Student: The target is a bacterial AAA+ ATPase domain-containing protein, and its site is formed mostly by loops and helices.

The target sequence is: MSRSGQVVVVTGPPGSGKSTVAEVLATSAQRPTVHMLTDTFYRWIRTGYIAPYLEEAAQQNEVVIGVIAEAAARYATGDYDVILDGIVGPWFLDKLHSVLRRHEIATSYVVLRPRLDVALSRASGRGADELTLPEPISQLNAQFGDLVELERHVVDSSDRTVEQTVAQITDGLARNDYLLP

The starting 71-residue minibinder is: RSRRERLDRFWDMEWAMEHVEGEVRRAAGTDELEAVKEEHADQFRRAFGDDPEAYRFLMSFLDAVVEEVTR

This is the structural model for those sequences.
């Protein structure tokens, strides 16, 4: 049986280990596999770069996400699996997935989260009690209106080795646990 | 603020943290580090200045990362 390559999005907050996990997924795969970093595409903009979280970056982000999506699609239709590594929230994912869905490419979405206290410590650098906390993953999942339930996409990496996390993701991918509709 | 807007805000903050940390750690020398710090402080003010808790969090994060690389 022949199938096109799939795209696996691996995302998570700073300190989640997403790039390490993505690299091991890519190098331990049983098929030709690409590790693609979203940040690289932004760094190719040498003049006129706008930080992606600024309102004025909206047109830049449309272009860059489109390029990333088409690059991933081209690999997938060439029978490479793609591990897409970056900060990929709902609006980024919406744009990315719309392109991949048009190409009929299976897309899985994996969110790496350490336990809340570890994430707070890393985010604050000074102490959690002085800072606005990101919403818990379970609350984000309950509030998602346009995407599948986020909870089933979350892999808790806080008490696991990289190899254990990769094994869990690999098993979940085989079961389509992270597949987007 | 709608559910979607809260989720997008959360991920925008995640994006801001990831980008700022990467640029601070890649800065080559004191002059570049200071430019990165000033540029991102201004960007945080523009993007999150109407949300005092988010702004305070991101500024504290920026300060922490800069302090870490200058240790």
């Amino acid at each position: 049986m022949s199938r096109s390559g799939q795209v696996v999005v691996v995302t998570g907050p700073p300190g989640s280990g997403k790039s390490t996990v993505a690299e091991v997924l890519a190098t331990s795969a049983q098929r030709p596999t690409v590790h693609m970093l979203t940040d690289t595409f932004y760094r190719w903009i040498r003049t006129g770069y706008i930080a992606p979280y600024l309102e004025e970056a909206a047109q830049q982000n449309e272009v860059v996400i489109g390029v990333i999506a088409e690059a991933a699609a081209r690999y997938a239709t060439g029978d490479y699996d793609v591990i897409l590594d970056g900060i990929v929230g709902p609006w980024f994912l919406d744009k990315l997935h719309s392109v991949l869905r048009r190409h009929e490419i299976a897309t899985s979405y994996v969110v790496l989260r350490p336990r809340l206290d570890v994430a707070l410590s890393r985010a604050s650098g000074r102490g959690a009690d002085e800072l606005t906390l990101p919403e818990p993953i379970s609350q984000l999942n309950a509030q998602f209106g346009d995407l599948v339930e986020l909870e089933r996409h979350v892999v808790d990496s806080s008490d696991r080795t990289v190899e254990q996390t990769v094994a869990q993701i690999t098993d979940g991918l085989a079961r389509n646990d992270y597949l987007l509709p | 603020r709608s559910r979607r807007e809260r989720l997008d805000r959360f991920w925008d903050m995640e994006w801001a943290m990831e980008h700022v940390e990467g640029e601070v750690r890649r800065a080559a020398g004191t002059d570049e580090l200071e430019a990165v710090k000033e540029e991102h402080a201004d960007q945080f003010r523009r993007a999150f200045g109407d949300d005092p808790e988010a702004y305070r969090f991101l500024m504290s994060f920026l300060d922490a990362v800069v302090e870490e690389v200058t240790r």

How do they meet?

Tutor: The binder's first helix runs across the site, with its second and third touching neighboring patches. All structures and binding effects here, however plausible, are computed rather than measured.

Student: Is the R6E+A54Q variant a poorer binder?

Tutor: No, it is predicted to be equivalent. Binder R6, in the first helix, only grazes target Q143, and neither E6 nor third-helix Q54 makes a lasting contact.

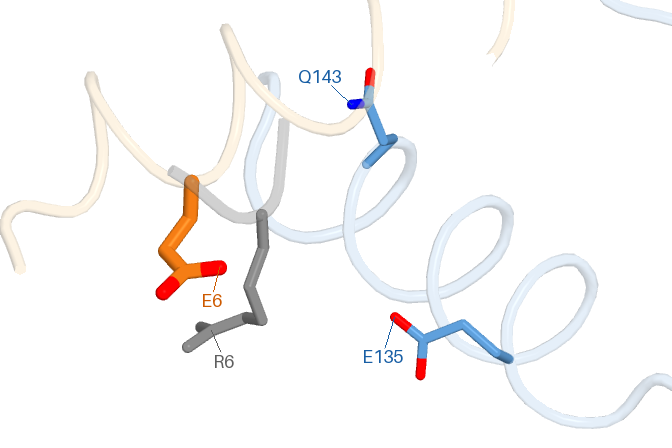
R6E near target E135 and Q143, with the old side chain gray, the new orange and target residues blue. Only one of the repeated predictions is pictured each time, with dashes for its possible hydrogen bonds; the discussion ignores those that don't recur across predictions.

Student: Would ordering L7P give me a better binder?

Tutor: No, a worse one is expected. This first-helix position loses target L140, and the pose shifts. Proline may distort the helix.

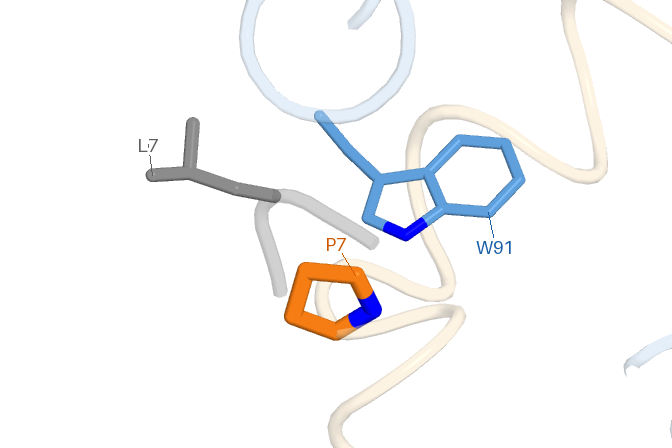
L7P near target W91, with the old binder overlaid on the new pose.

Student: Does E18Y give the target a stronger partner?

Tutor: No, an equivalent one, as modelled. Binder E18 forms a salt bridge with target K18 but sits near negatively charged D39. Tyrosine instead hydrogen-bonds to D39 and touches target P14 in a shifted pose, apparently an even trade.

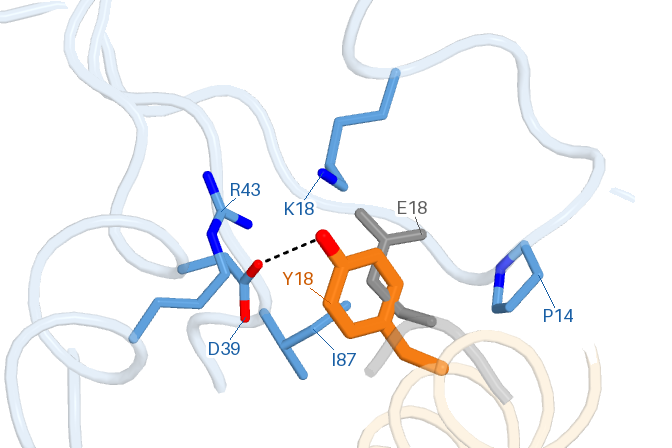
E18Y among target P14, K18, D39 and I87.

Student: How does L7F change affinity?

Tutor: It is predicted to lower it. Phenylalanine keeps target L140 and adds P90, F144 and L150, but binder D8 loses target W91 and binder W15 loses target Y42. The larger ring may unsettle the helix's fit.

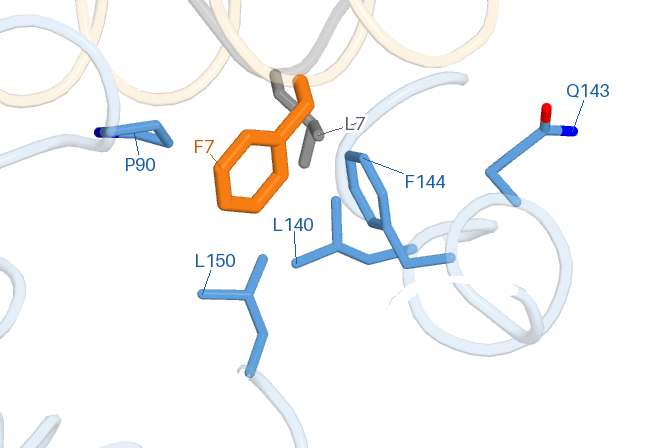
L7F among target P90, L140, F144 and L150.

Student: Is D8I+S60D beneficial for engaging the target?

Tutor: No, it is computed to be inconsequential. Binder position 8 gives up target W91, while position 60, in the third helix, merely brushes target T132 instead of L131.

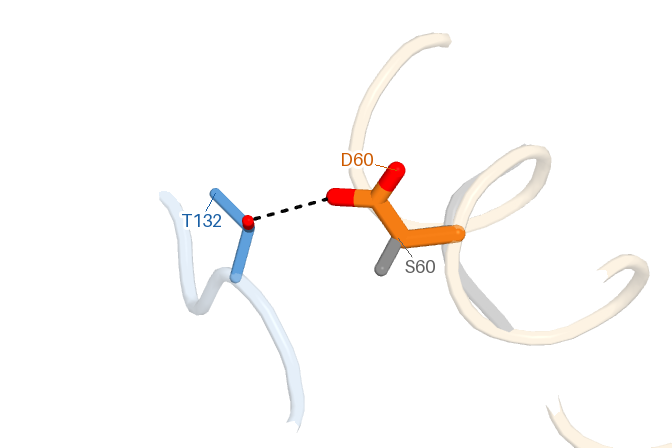
S60D near target T132, with the old binder overlaid on the new pose.

Student: Could D8H give a tighter hold?

Tutor: No, the predicted hold stays similar. Histidine also lets go of target W91, suggesting that D8's packing is dispensable here.

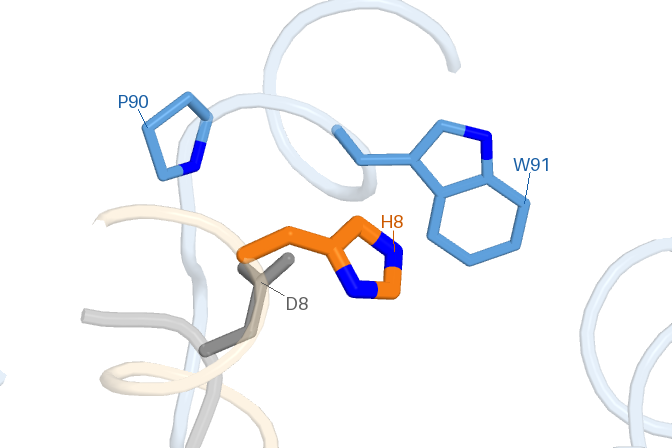
D8H beside target P90 and W91.

Student: Is the M17G variant a poorer binder?

Tutor: Yes, it is predicted to be poorer. Binder M17 rests against target P14, which glycine cannot reach. Glycine may also destabilize the first helix.

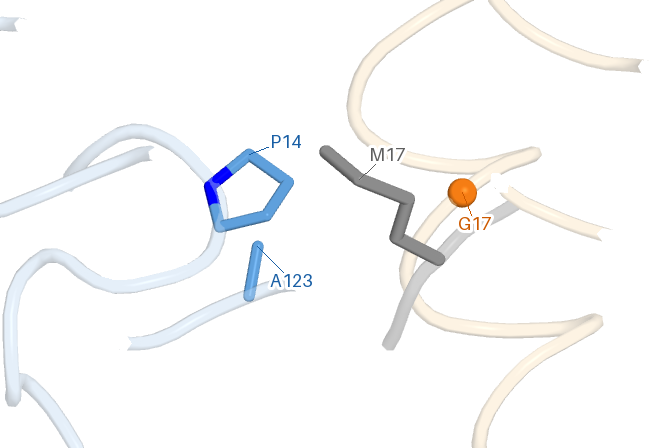
M17G near target P14 and A123.

Student: Would F10Y+D12E get me a better binder?

Tutor: No, an equivalent one is expected, so the start remains the working design. Either ring at binder position 10 lies against target L140. Position 12 loses its hydrogen bond to target W91, perhaps offset by new contacts elsewhere, including with target A123.

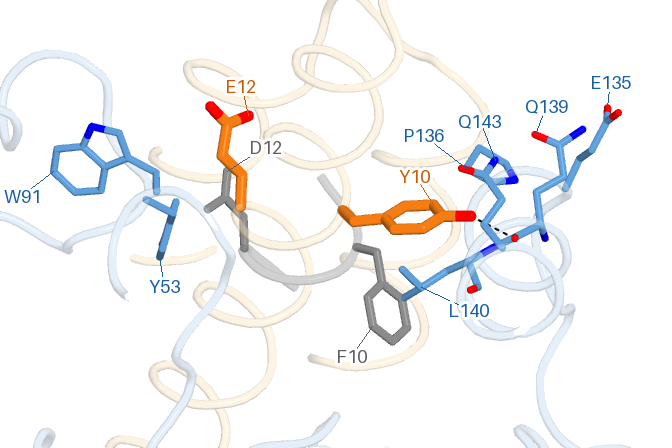
F10Y+D12E with target Y53, W91 and L140.

Student: Does E14L make a stronger partner?

Tutor: Yes, a far stronger one by prediction, and it becomes the working design. In the first helix, leucine keeps glutamate's contacts with target P13 and P14 and adds I87, while binder W11 gains target V111. This nonpolar patch probably suits leucine because burying a charge means giving up favorable contacts with water.

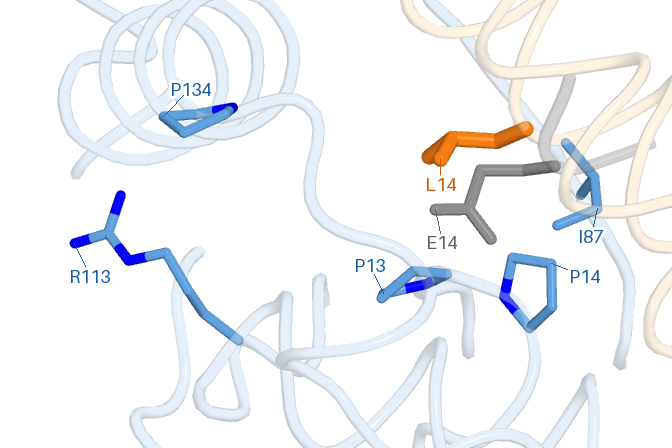
E14L among target P13, P14 and I87.

Student: How does adding A54Y change affinity?

Tutor: Predicted affinity rises, and the substitution is kept. Alanine has no stable contact, whereas tyrosine reaches from the third helix to target P136. Aromatic rings stack well on proline, which may explain why the earlier glutamine found no comparable contact.

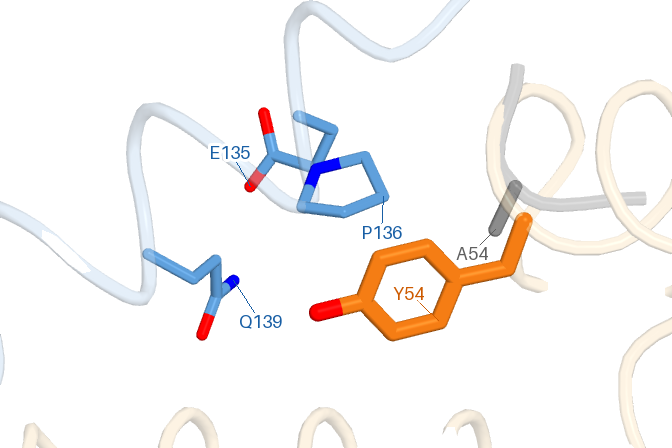
A54Y near target E135, P136 and Q139.

Student: Can W15L+E18I be regarded as beneficial?

Tutor: No, it is predicted to be severely detrimental. Binder W15 nestles among target Y42, P52, I87, W91 and F92, and leucine retains only P52 and I87. Isoleucine forfeits the salt bridge to target K18. Since E18Y tolerates losing that bridge, the missing tryptophan is the likelier cause, though this step cannot separate them.

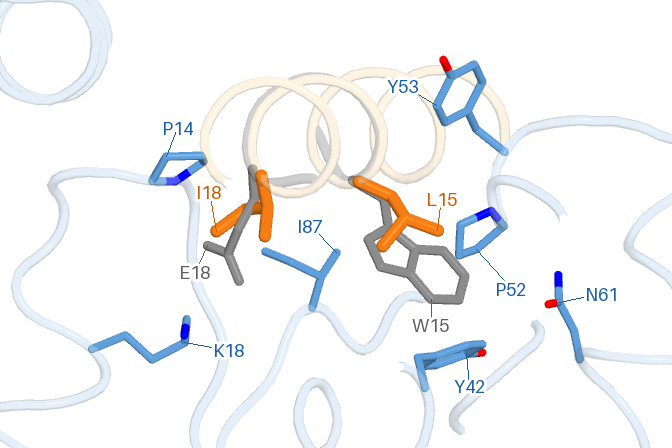
W15L+E18I with target K18, Y42, P52 and I87.

Student: Could F61Y tighten the hold?

Tutor: No, the modelled hold stays similar, so it is set aside. This third-helix ring stays on target A123 and exchanges S124 for L120.

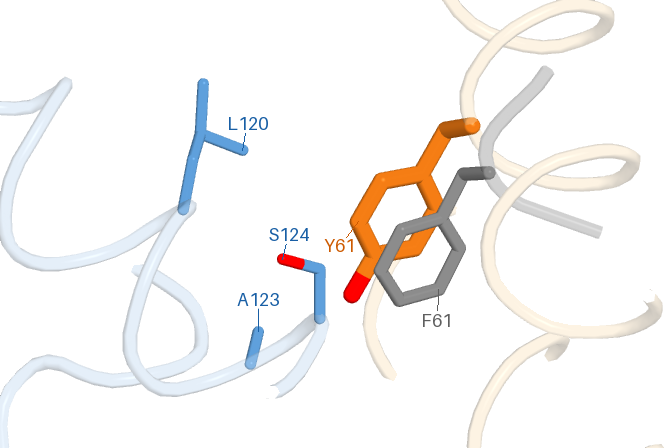
F61Y beside target L120, A123 and S124.

Student: Is D12E+A47L a poorer binder than the working design?

Tutor: Yes, far poorer in the predictions. Binder position 12 again loses its hydrogen bond to target W91. In the second helix, A47 touches target Y53, and leucine extends to L54 and E55 as well. D12E is tolerated alongside F10Y, so crowding by leucine is plausible, but neither substitution is isolated.

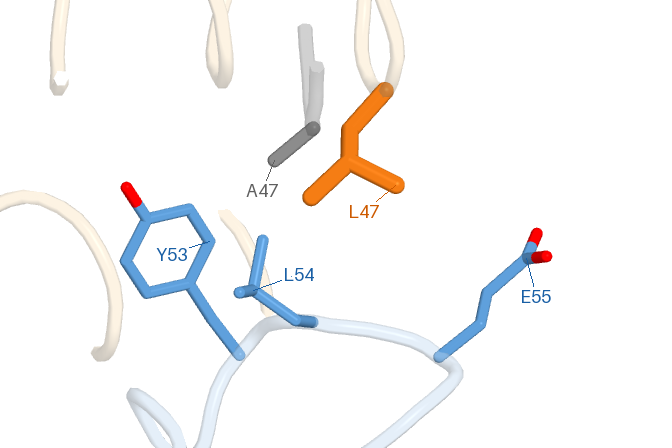
A47L against target Y53, L54 and E55.

Student: Would ordering Q43H improve on what I have?

Tutor: No, expect an equivalent binder. Histidine, in the second helix, still lies against target Y53 and L54, so glutamine's hydrogen bond to Y53 seems expendable.

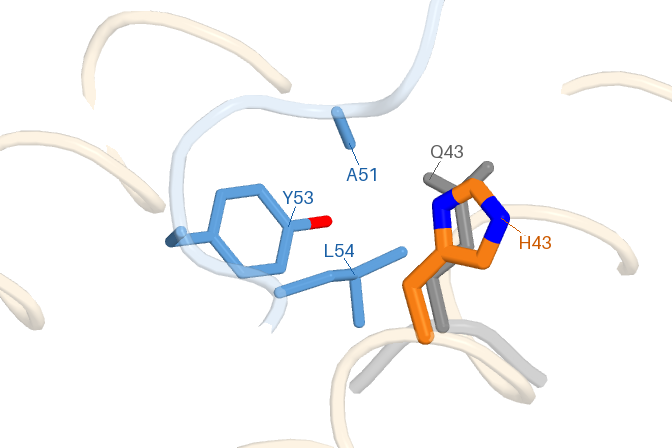
Q43H near target A51, Y53 and L54.

Student: Does H19V+F61Y give the target a stronger partner?

Tutor: Yes, a stronger one is predicted, and both are kept. In the first helix, valine drops histidine's hydrogen bond to target Y49, keeps Y53 and gains P52. Binder Y61 meets target A119, L120 and A123. Because F61Y alone changes little, valine's nonpolar fit probably brings the gain, by itself or together with the tyrosine.

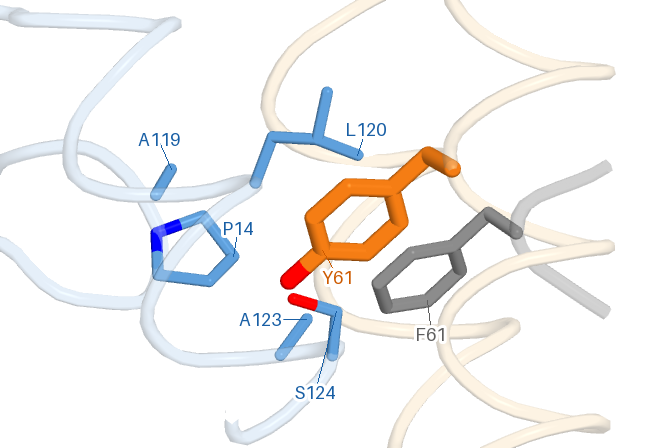
F61Y with target A119, L120, A123 and S124.

Student: Which design is best overall?

Tutor: The one carrying E14L+H19V+A54Y+F61Y, predicted to bind far better than the start, with a confidently modelled interface.

Its sequence is: RSRRERLDRFWDMLWAMEVVEGEVRRAAGTDELEAVKEEHADQFRRAFGDDPEYYRFLMSYLDAVVEEVTR

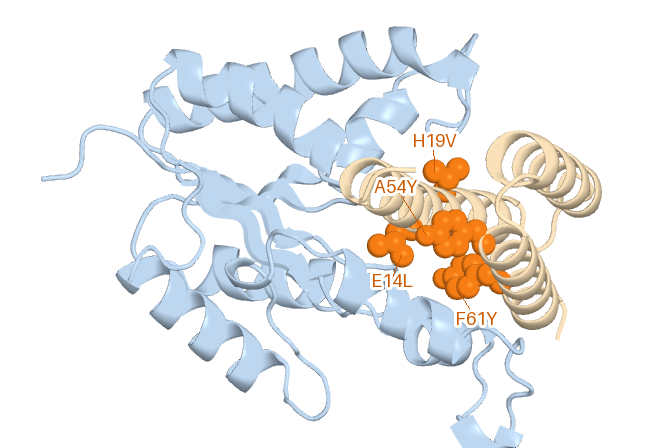
The final complex, with the target pale blue, the binder pale orange and the side chains of E14L+H19V+A54Y+F61Y as orange spheres.

Student: What does this target want from a binder?

Tutor: The predictions favor a largely nonpolar face on the first helix: binder W11 along target residues I87 to P90, W15 in its aromatic pocket, L14 on target P13, M17 on target P14, and V19 on target P52 and Y53. They also favor keeping leucine at binder position 7 and probably a small residue at 47. In the third helix, they prefer tyrosine at 54, which ends up against target L140 and Q143, and accept phenylalanine or tyrosine at 61.

They argue against proline or phenylalanine at binder position 7, glutamate at 14 and glycine at 17. Shrinking W15 or enlarging A47 also looks risky, although that evidence comes only from paired substitutions.